Student: The target is small, acid-soluble spore protein I from Thermoanaerobacterium: MDIRRIVLDNLKNRSKDEIKGFIQDAVDTKEENAIPGLGIIFEAAWEKMNDAEKNNMMDYVMRGIS

The starting antibody Fv, numbered sequentially along each chain, is: VH: QVQLVQSGAEVKKPGASVKVSCKAFGYNFSFFIMHWVRQAPGQGLEWVGWINLLNGETNYAQKFQGRVTMTRDTSISTAYMELSRLRSDDTAVYYCARELLFLPTPGIWGQGTMVTVSS VL: DIQMTQSPSSVSASVGDRVTIACRASESIYDYLNWYQQRPGKAPQLLIYAADILYSGVPSRFSGSGSGTDFTLTINSLQPEDFATYYCQQDYGNPWTFGGGTKLEIK

A model of the two together, with the target as the first chain:
Amino acid sequence: MDIRRIVLDNLKNRSKDEIKGFIQDAVDTKEENAIPGLGIIFEAAWEKMNDAEKNNMMDYVMRGIS
Amino acid sequence: QVQLVQSGAEVKKPGASVKVSCKAFGYNFSFFIMHWVRQAPGQGLEWVGWINLLNGETNYAQKFQGRVTMTRDTSISTAYMELSRLRSDDTAVYYCARELLFLPTPGIWGQGTMVTVSS
Amino acid sequence: DIQMTQSPSSVSASVGDRVTIACRASESIYDYLNWYQQRPGKAPQLLIYAADILYSGVPSRFSGSGSGTDFTLTINSLQPEDFATYYCQQDYGNPWTFGGGTKLEIK
């Protein structure tokens, strides 16, 4: 099973506004089916960050979960 | 709750056109791809095409090229499918279906619209 | 076009039985395979996406397996509400296509 590929294939041709809209709609609706997609796009972004960017992102993560 | 509500049944003569509507509730309409799928009586499911509700881009199955037009009105959260030059074998229930979040899968379906084409 | 072939076209079973339904694609579609349930007079309802991921709210007696060209839907311990028609569908290549359906009838 390769849900990572399916999600990323679907998103690679979508605009920044569409993907931001997906994130916001997932937050607003609390739809459980969106959880893998949120994780996959976070993973994709994380893998492209340097150490400083990762540390900065952790400030947002820690604020969200506190 | 996320829901798609379609327009009522239609009876048409051969050669006419039909326009089916699909109104969305409970989510932000314009960020999604909307699919259209039909089902002739006693038959299986057939994909007609999709529309990107944000930018209006469409993709139609080759069988329907030149006869189908998909549009939307974002101000009323409504997608449309118009099929022209109707013939008897276009008699079917027509469904709208929205993709899931992040996934291409048609996961949220309208109740269907019966279109009957008879002389 | 990617042809989707379902078998059997119909199956008779009793409440409590285990049923398997097969779906074969004419070329590899990786894991881009969805399963739907359709009760008479109703719209299709999504059961499984990405070959084996259960859609939210679908009972755990449903499961999917396979990749590439050969896929299976399994229903463990059939319930009265499971008597319906089941469709596979690929979303790998245009046009998107459905299997011919499998009608599950009470014995």

Tutor: Every structure and binding outcome discussed here is a computational prediction rather than a measurement.

Student: What does heavy-chain L101G, in CDR-H3, do in the first round?

Tutor: It ranks better and becomes the incumbent, the design that later swaps build on. Leucine lies against target Phe22, Asp25, Ala26, Glu31 and Ala34. Glycine gives that up, but its backbone hydrogen-bonds to target Asn10. Its flexibility may let the loop settle more comfortably.

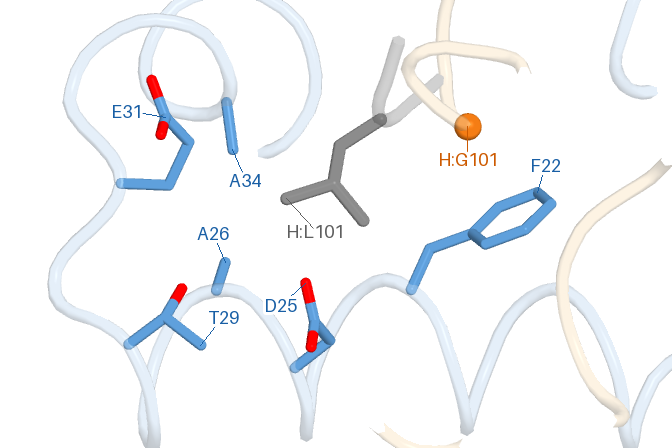
Heavy-chain L101G, with the old side chain gray, the new residue orange, and target residues including Phe22, Asp25 and Glu31 blue. Only one of the repeated predictions is pictured each time, with dashes for its possible hydrogen bonds; only those that persist from model to model count as bonds in the text.

Student: And heavy-chain R98N, in the same loop?

Tutor: It ranks far worse and is dropped. Arginine only grazes target Asp25, and asparagine cannot be placed reliably, so the contacts don't explain the loss. Perhaps arginine supports the loop's shape.

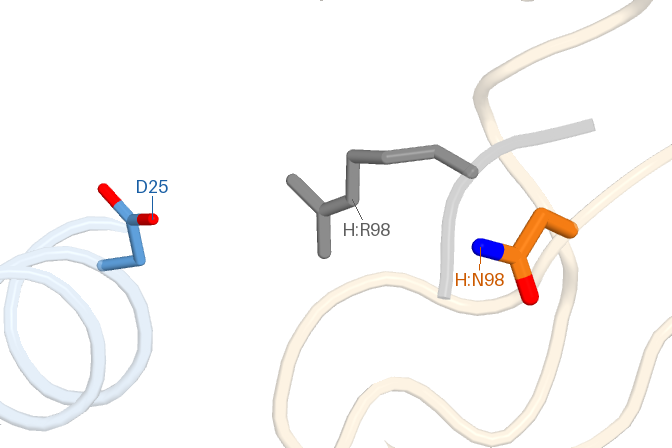
Heavy-chain R98N beside target Asp25.

Student: What about heavy-chain N52R, in CDR-H2?

Tutor: The modelled interface improves, and the swap is kept. Asparagine's hydrogen bond to target Glu18 becomes a salt bridge, and arginine also reaches the backbone of target Asn13. Those gains presumably outweigh the nearby positive charge of target Arg14.

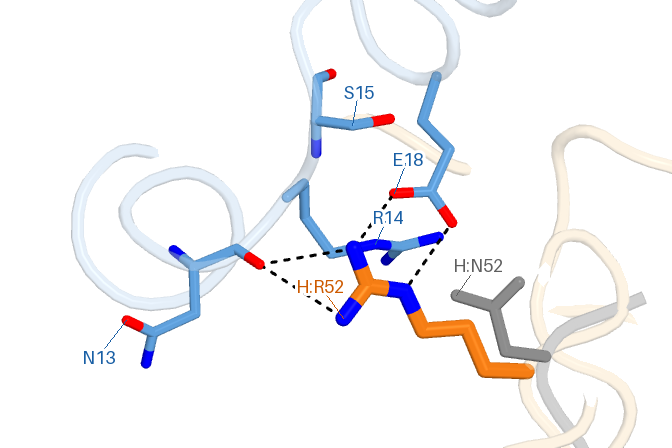
Heavy-chain N52R with target Asn13, Arg14 and Glu18.

Student: How does heavy-chain F102L fare with light-chain Y32I?

Tutor: The pair ranks far worse than the incumbent. In CDR-H3, phenylalanine nestles among target Leu11, Phe22, Ile23, Ala34, Gly37, Leu38 and Ile41, a hydrophobic pocket where leucine misses Ile23, Ala34 and Ile41. In CDR-L1, isoleucine loses tyrosine's hydrogen bond to target Asp9. Either swap could be responsible.

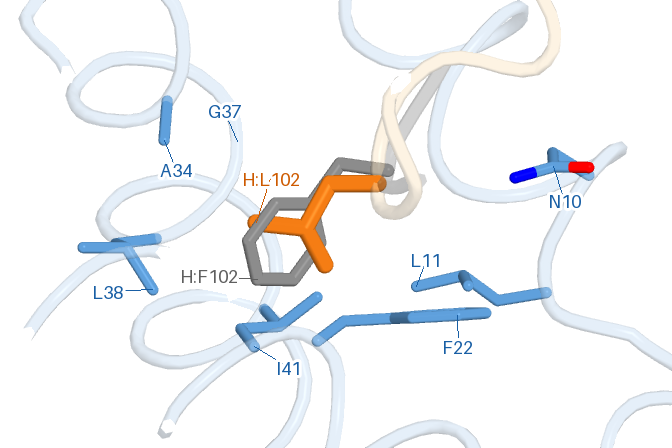
Heavy-chain F102L among target Leu11, Phe22, Leu38 and Ile41.

Student: Does light-chain Y92F, in CDR-L3, change anything?

Tutor: It ranks about the same, so the incumbent stays. Tyrosine merely brushes target Arg5, and phenylalanine makes no lasting contact, suggesting that the hydroxyl contributes little.

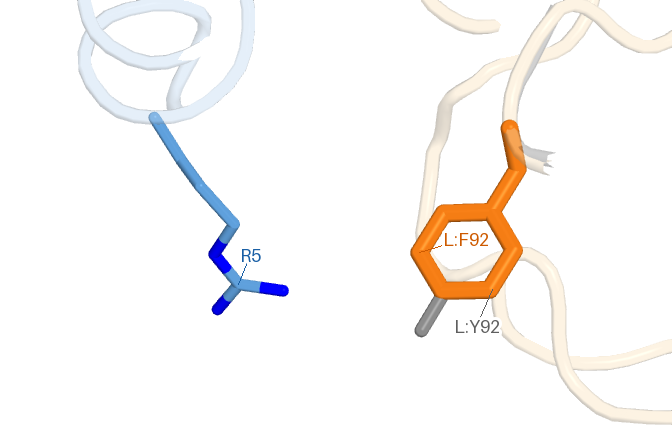
Light-chain Y92F near target Arg5.

Student: What happens with light-chain A50W, in CDR-L2?

Tutor: It is predicted to diminish binding. Tryptophan presses against target Met1 and Ile6, which alanine scarcely reaches. However, heavy-chain Pro104 loses target Ile6 and light-chain Tyr30 loses target Arg5, so the large ring may crowd its neighbors.

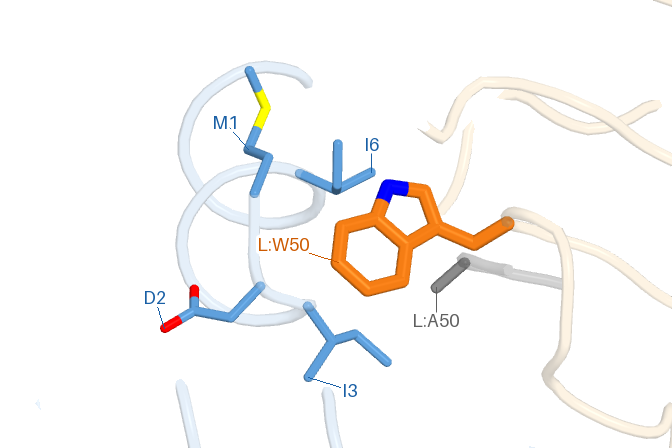
Light-chain A50W with target Met1, Asp2, Ile3 and Ile6.

Student: And the round with heavy-chain F102N?

Tutor: The modelled interface deteriorates sharply. The backbone hydrogen bond to target Asn10 survives, but contact with target Leu11, Ile23, Ala34, Leu38 and Ile41 disappears. A polar amide probably suits this greasy pocket poorly, shedding water without finding good replacement partners.

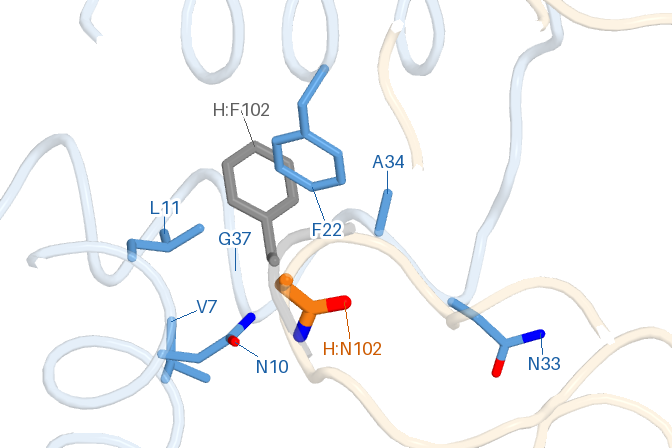
Heavy-chain F102N among target Val7, Asn10, Phe22 and Gly37.

Student: Suppose heavy-chain L54Y comes with light-chain Y32A?

Tutor: The ranking hardly moves, and neither is kept. In CDR-H2, leucine touches only target Glu18, while tyrosine also covers target Ser15 and hydrogen-bonds to target Asp17. The light-chain alanine, though, gives up target Ile6 and Asp9. A gain and a loss may be cancelling.

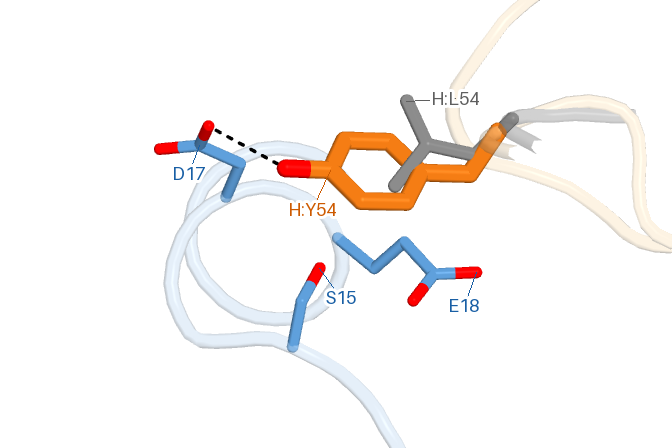
Heavy-chain L54Y beside target Ser15, Asp17 and Glu18.

Student: What of heavy-chain R52W with light-chain Y32I?

Tutor: Together they are predicted to diminish binding greatly. Tryptophan still meets target Asn13, Arg14 and Glu18, but offers Glu18 a hydrogen bond in place of a salt bridge. Isoleucine holds neither target Ile6 nor Asp9, and neighboring light-chain contacts slip too. The two effects cannot be separated.

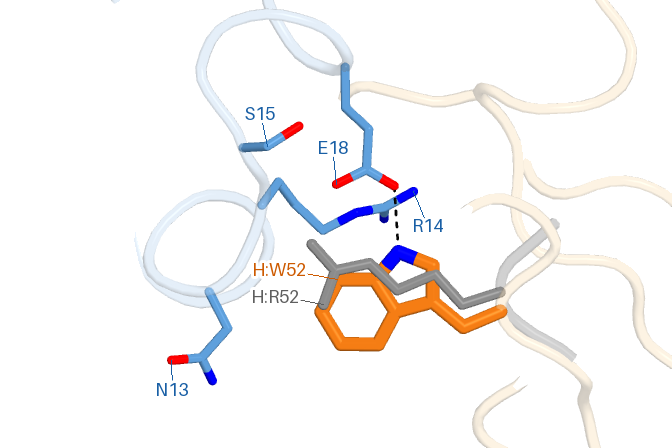
Heavy-chain R52W with target Asn13, Arg14 and Glu18.

Student: How do heavy-chain F32Y and L54Y do together?

Tutor: They are predicted to boost binding, and both join the incumbent. In CDR-H1, Tyr32 keeps phenylalanine's contacts with target Phe22 and Asp25 and adds a hydrogen bond to Asp25, which heavy-chain Asn28 now engages too. Heavy-chain Tyr54 again bonds to target Asp17. Tyrosine seems suited to these acidic spots, offering both a ring and a hydrogen-bond donor, though neither swap earns the credit alone.

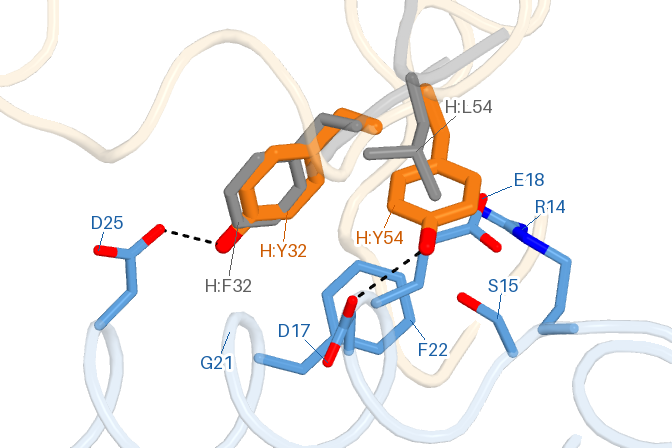
Heavy-chain F32Y and L54Y with target Asp17, Glu18, Phe22 and Asp25.

Student: Where does heavy-chain F102M land?

Tutor: It ranks worse. Methionine keeps the pocket contacts except target Ala34, so they explain little. A flexible chain may fill the space less snugly than a rigid ring.

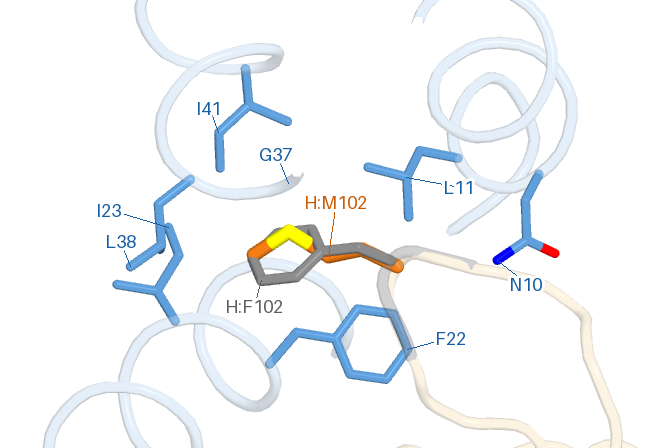
Heavy-chain F102M among target Leu11, Phe22, Ile23 and Ile41.

Student: And heavy-chain Y32R with heavy-chain P104H?

Tutor: That round ranks far worse. Arginine forms salt bridges with target Asp25 and Glu31, and histidine, in CDR-H3, hydrogen-bonds to target Asn10. Yet proline's contact with target Ile6 goes, and heavy-chain Phe31 loses target Arg14 and Asp17. Either swap may shift the loops at a cost the new bonds cannot repay.

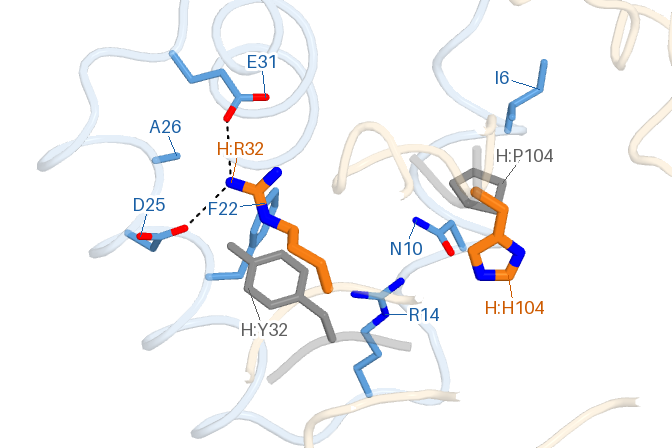
Heavy-chain Y32R and P104H with target Ile6, Asn10, Asp25 and Glu31.

Student: What does light-chain Y30I do, in CDR-L1?

Tutor: Predicted binding is essentially unchanged, so tyrosine stays. Its ring rests on target Arg5, which isoleucine only skims. Light-chain Asp31 gains a salt bridge to that arginine, possibly compensating.

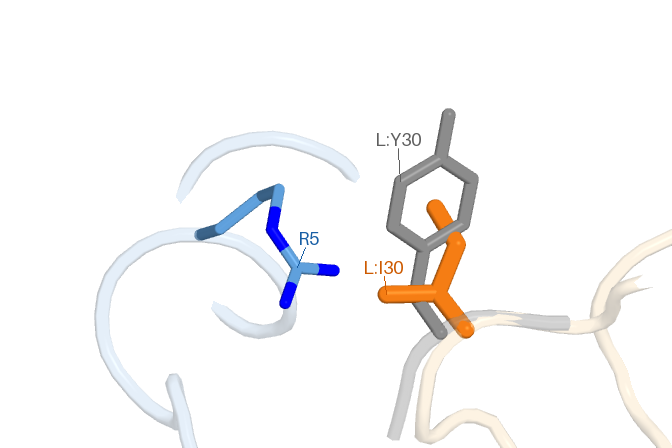
Light-chain Y30I beside target Arg5.

Student: How about heavy-chain F102T?

Tutor: The modelled interface deteriorates. Threonine keeps the backbone bond to target Asn10 but touches only Leu11 and Gly37 in the target's pocket, probably leaving it underfilled. The contacts don't show why asparagine's setback is larger.

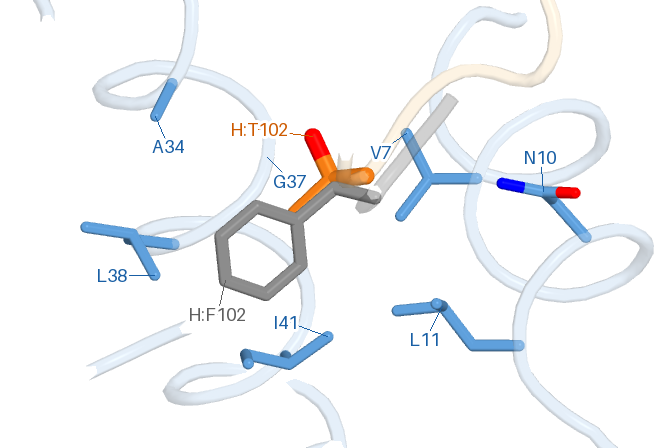
Heavy-chain F102T among target Asn10, Leu11, Gly37 and Leu38.

Student: And heavy-chain Y54D?

Tutor: This swap is predicted to diminish binding. Aspartate loses tyrosine's contacts with target Ser15 and Asp17 and puts a negative charge near target Glu18, where repulsion is likely.

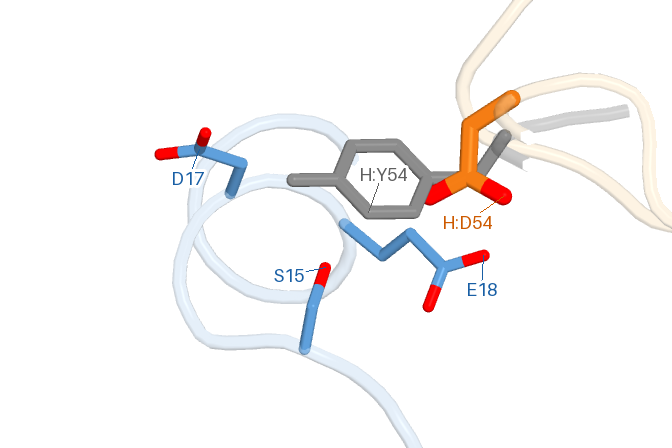
Heavy-chain Y54D with target Ser15, Asp17 and Glu18.

Student: What comes of light-chain S56P, in CDR-L2?

Tutor: It ranks roughly level with the incumbent and is not adopted. Serine's backbone hydrogen bond to target Asn33 gives way to proline leaning on target Glu32 and Asn33, apparently an even trade.

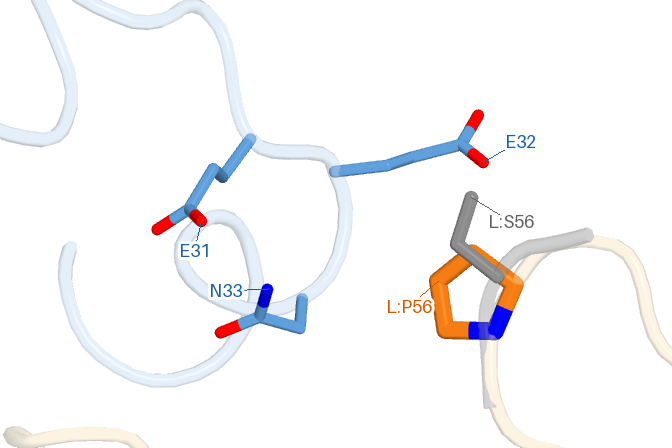
Light-chain S56P near target Glu31, Glu32 and Asn33.

Student: What about heavy-chain P104L with light-chain D31Y?

Tutor: The pair ranks worse. Leucine keeps target Asn10 but loses target Ile6. Tyrosine rests against target Asp2, without aspartate's hydrogen bonds to the backbone of target Met1 and Asp2. Heavy-chain Phe102 also loses target Ile23. Either swap may contribute.

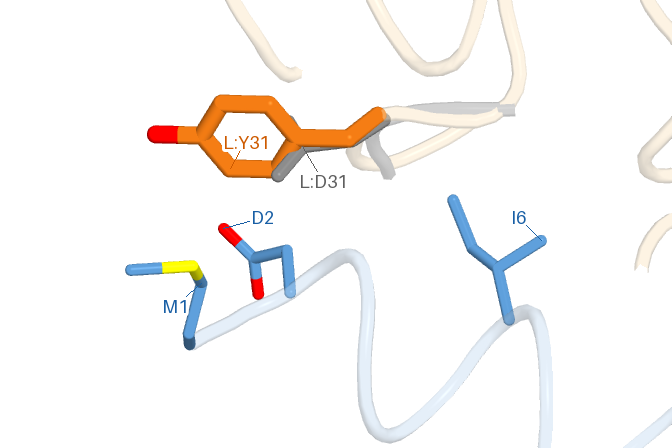
Light-chain D31Y with target Met1, Asp2 and Ile6.

Student: Which design stands highest overall?

Tutor: The one carrying heavy-chain F32Y, N52R, L54Y and L101G, with the light chain unchanged. It ranks far better than the start, and its interface is predicted with confidence: VH: QVQLVQSGAEVKKPGASVKVSCKAFGYNFSFYIMHWVRQAPGQGLEWVGWIRLYNGETNYAQKFQGRVTMTRDTSISTAYMELSRLRSDDTAVYYCARELGFLPTPGIWGQGTMVTVSS VL: DIQMTQSPSSVSASVGDRVTIACRASESIYDYLNWYQQRPGKAPQLLIYAADILYSGVPSRFSGSGSGTDFTLTINSLQPEDFATYYCQQDYGNPWTFGGGTKLEIK

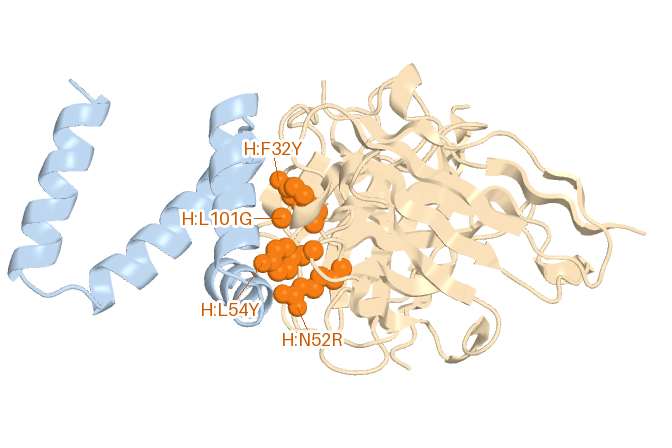
The whole final complex, with the target pale blue, the binder pale orange and side chains that differ from the start as orange spheres.

Student: So what does this target want from a binder?

Tutor: The predictions favor phenylalanine at heavy-chain 102, filling the hydrophobic pocket between the target's helices, with glycine at heavy-chain 101 and both backbones bonding to target Asn10. Along the acidic surface they favor heavy-chain Arg52 facing target Glu18 and, as a pair, heavy-chain Tyr32 and Tyr54 facing target Asp25 and Asp17. Heavy-chain Glu99 forms a salt bridge with target Arg14, though no swap tests it.

They also favor keeping heavy-chain Arg98 and, on the weaker evidence of paired swaps, heavy-chain Pro104 and light-chain Asp31 and Tyr32. Light-chain positions 30, 56 and 92 tolerate the swaps tried. The things to avoid are a smaller, polar or flexible side chain at heavy-chain 102, negative charge at heavy-chain 54, and tryptophan's bulk at light-chain 50.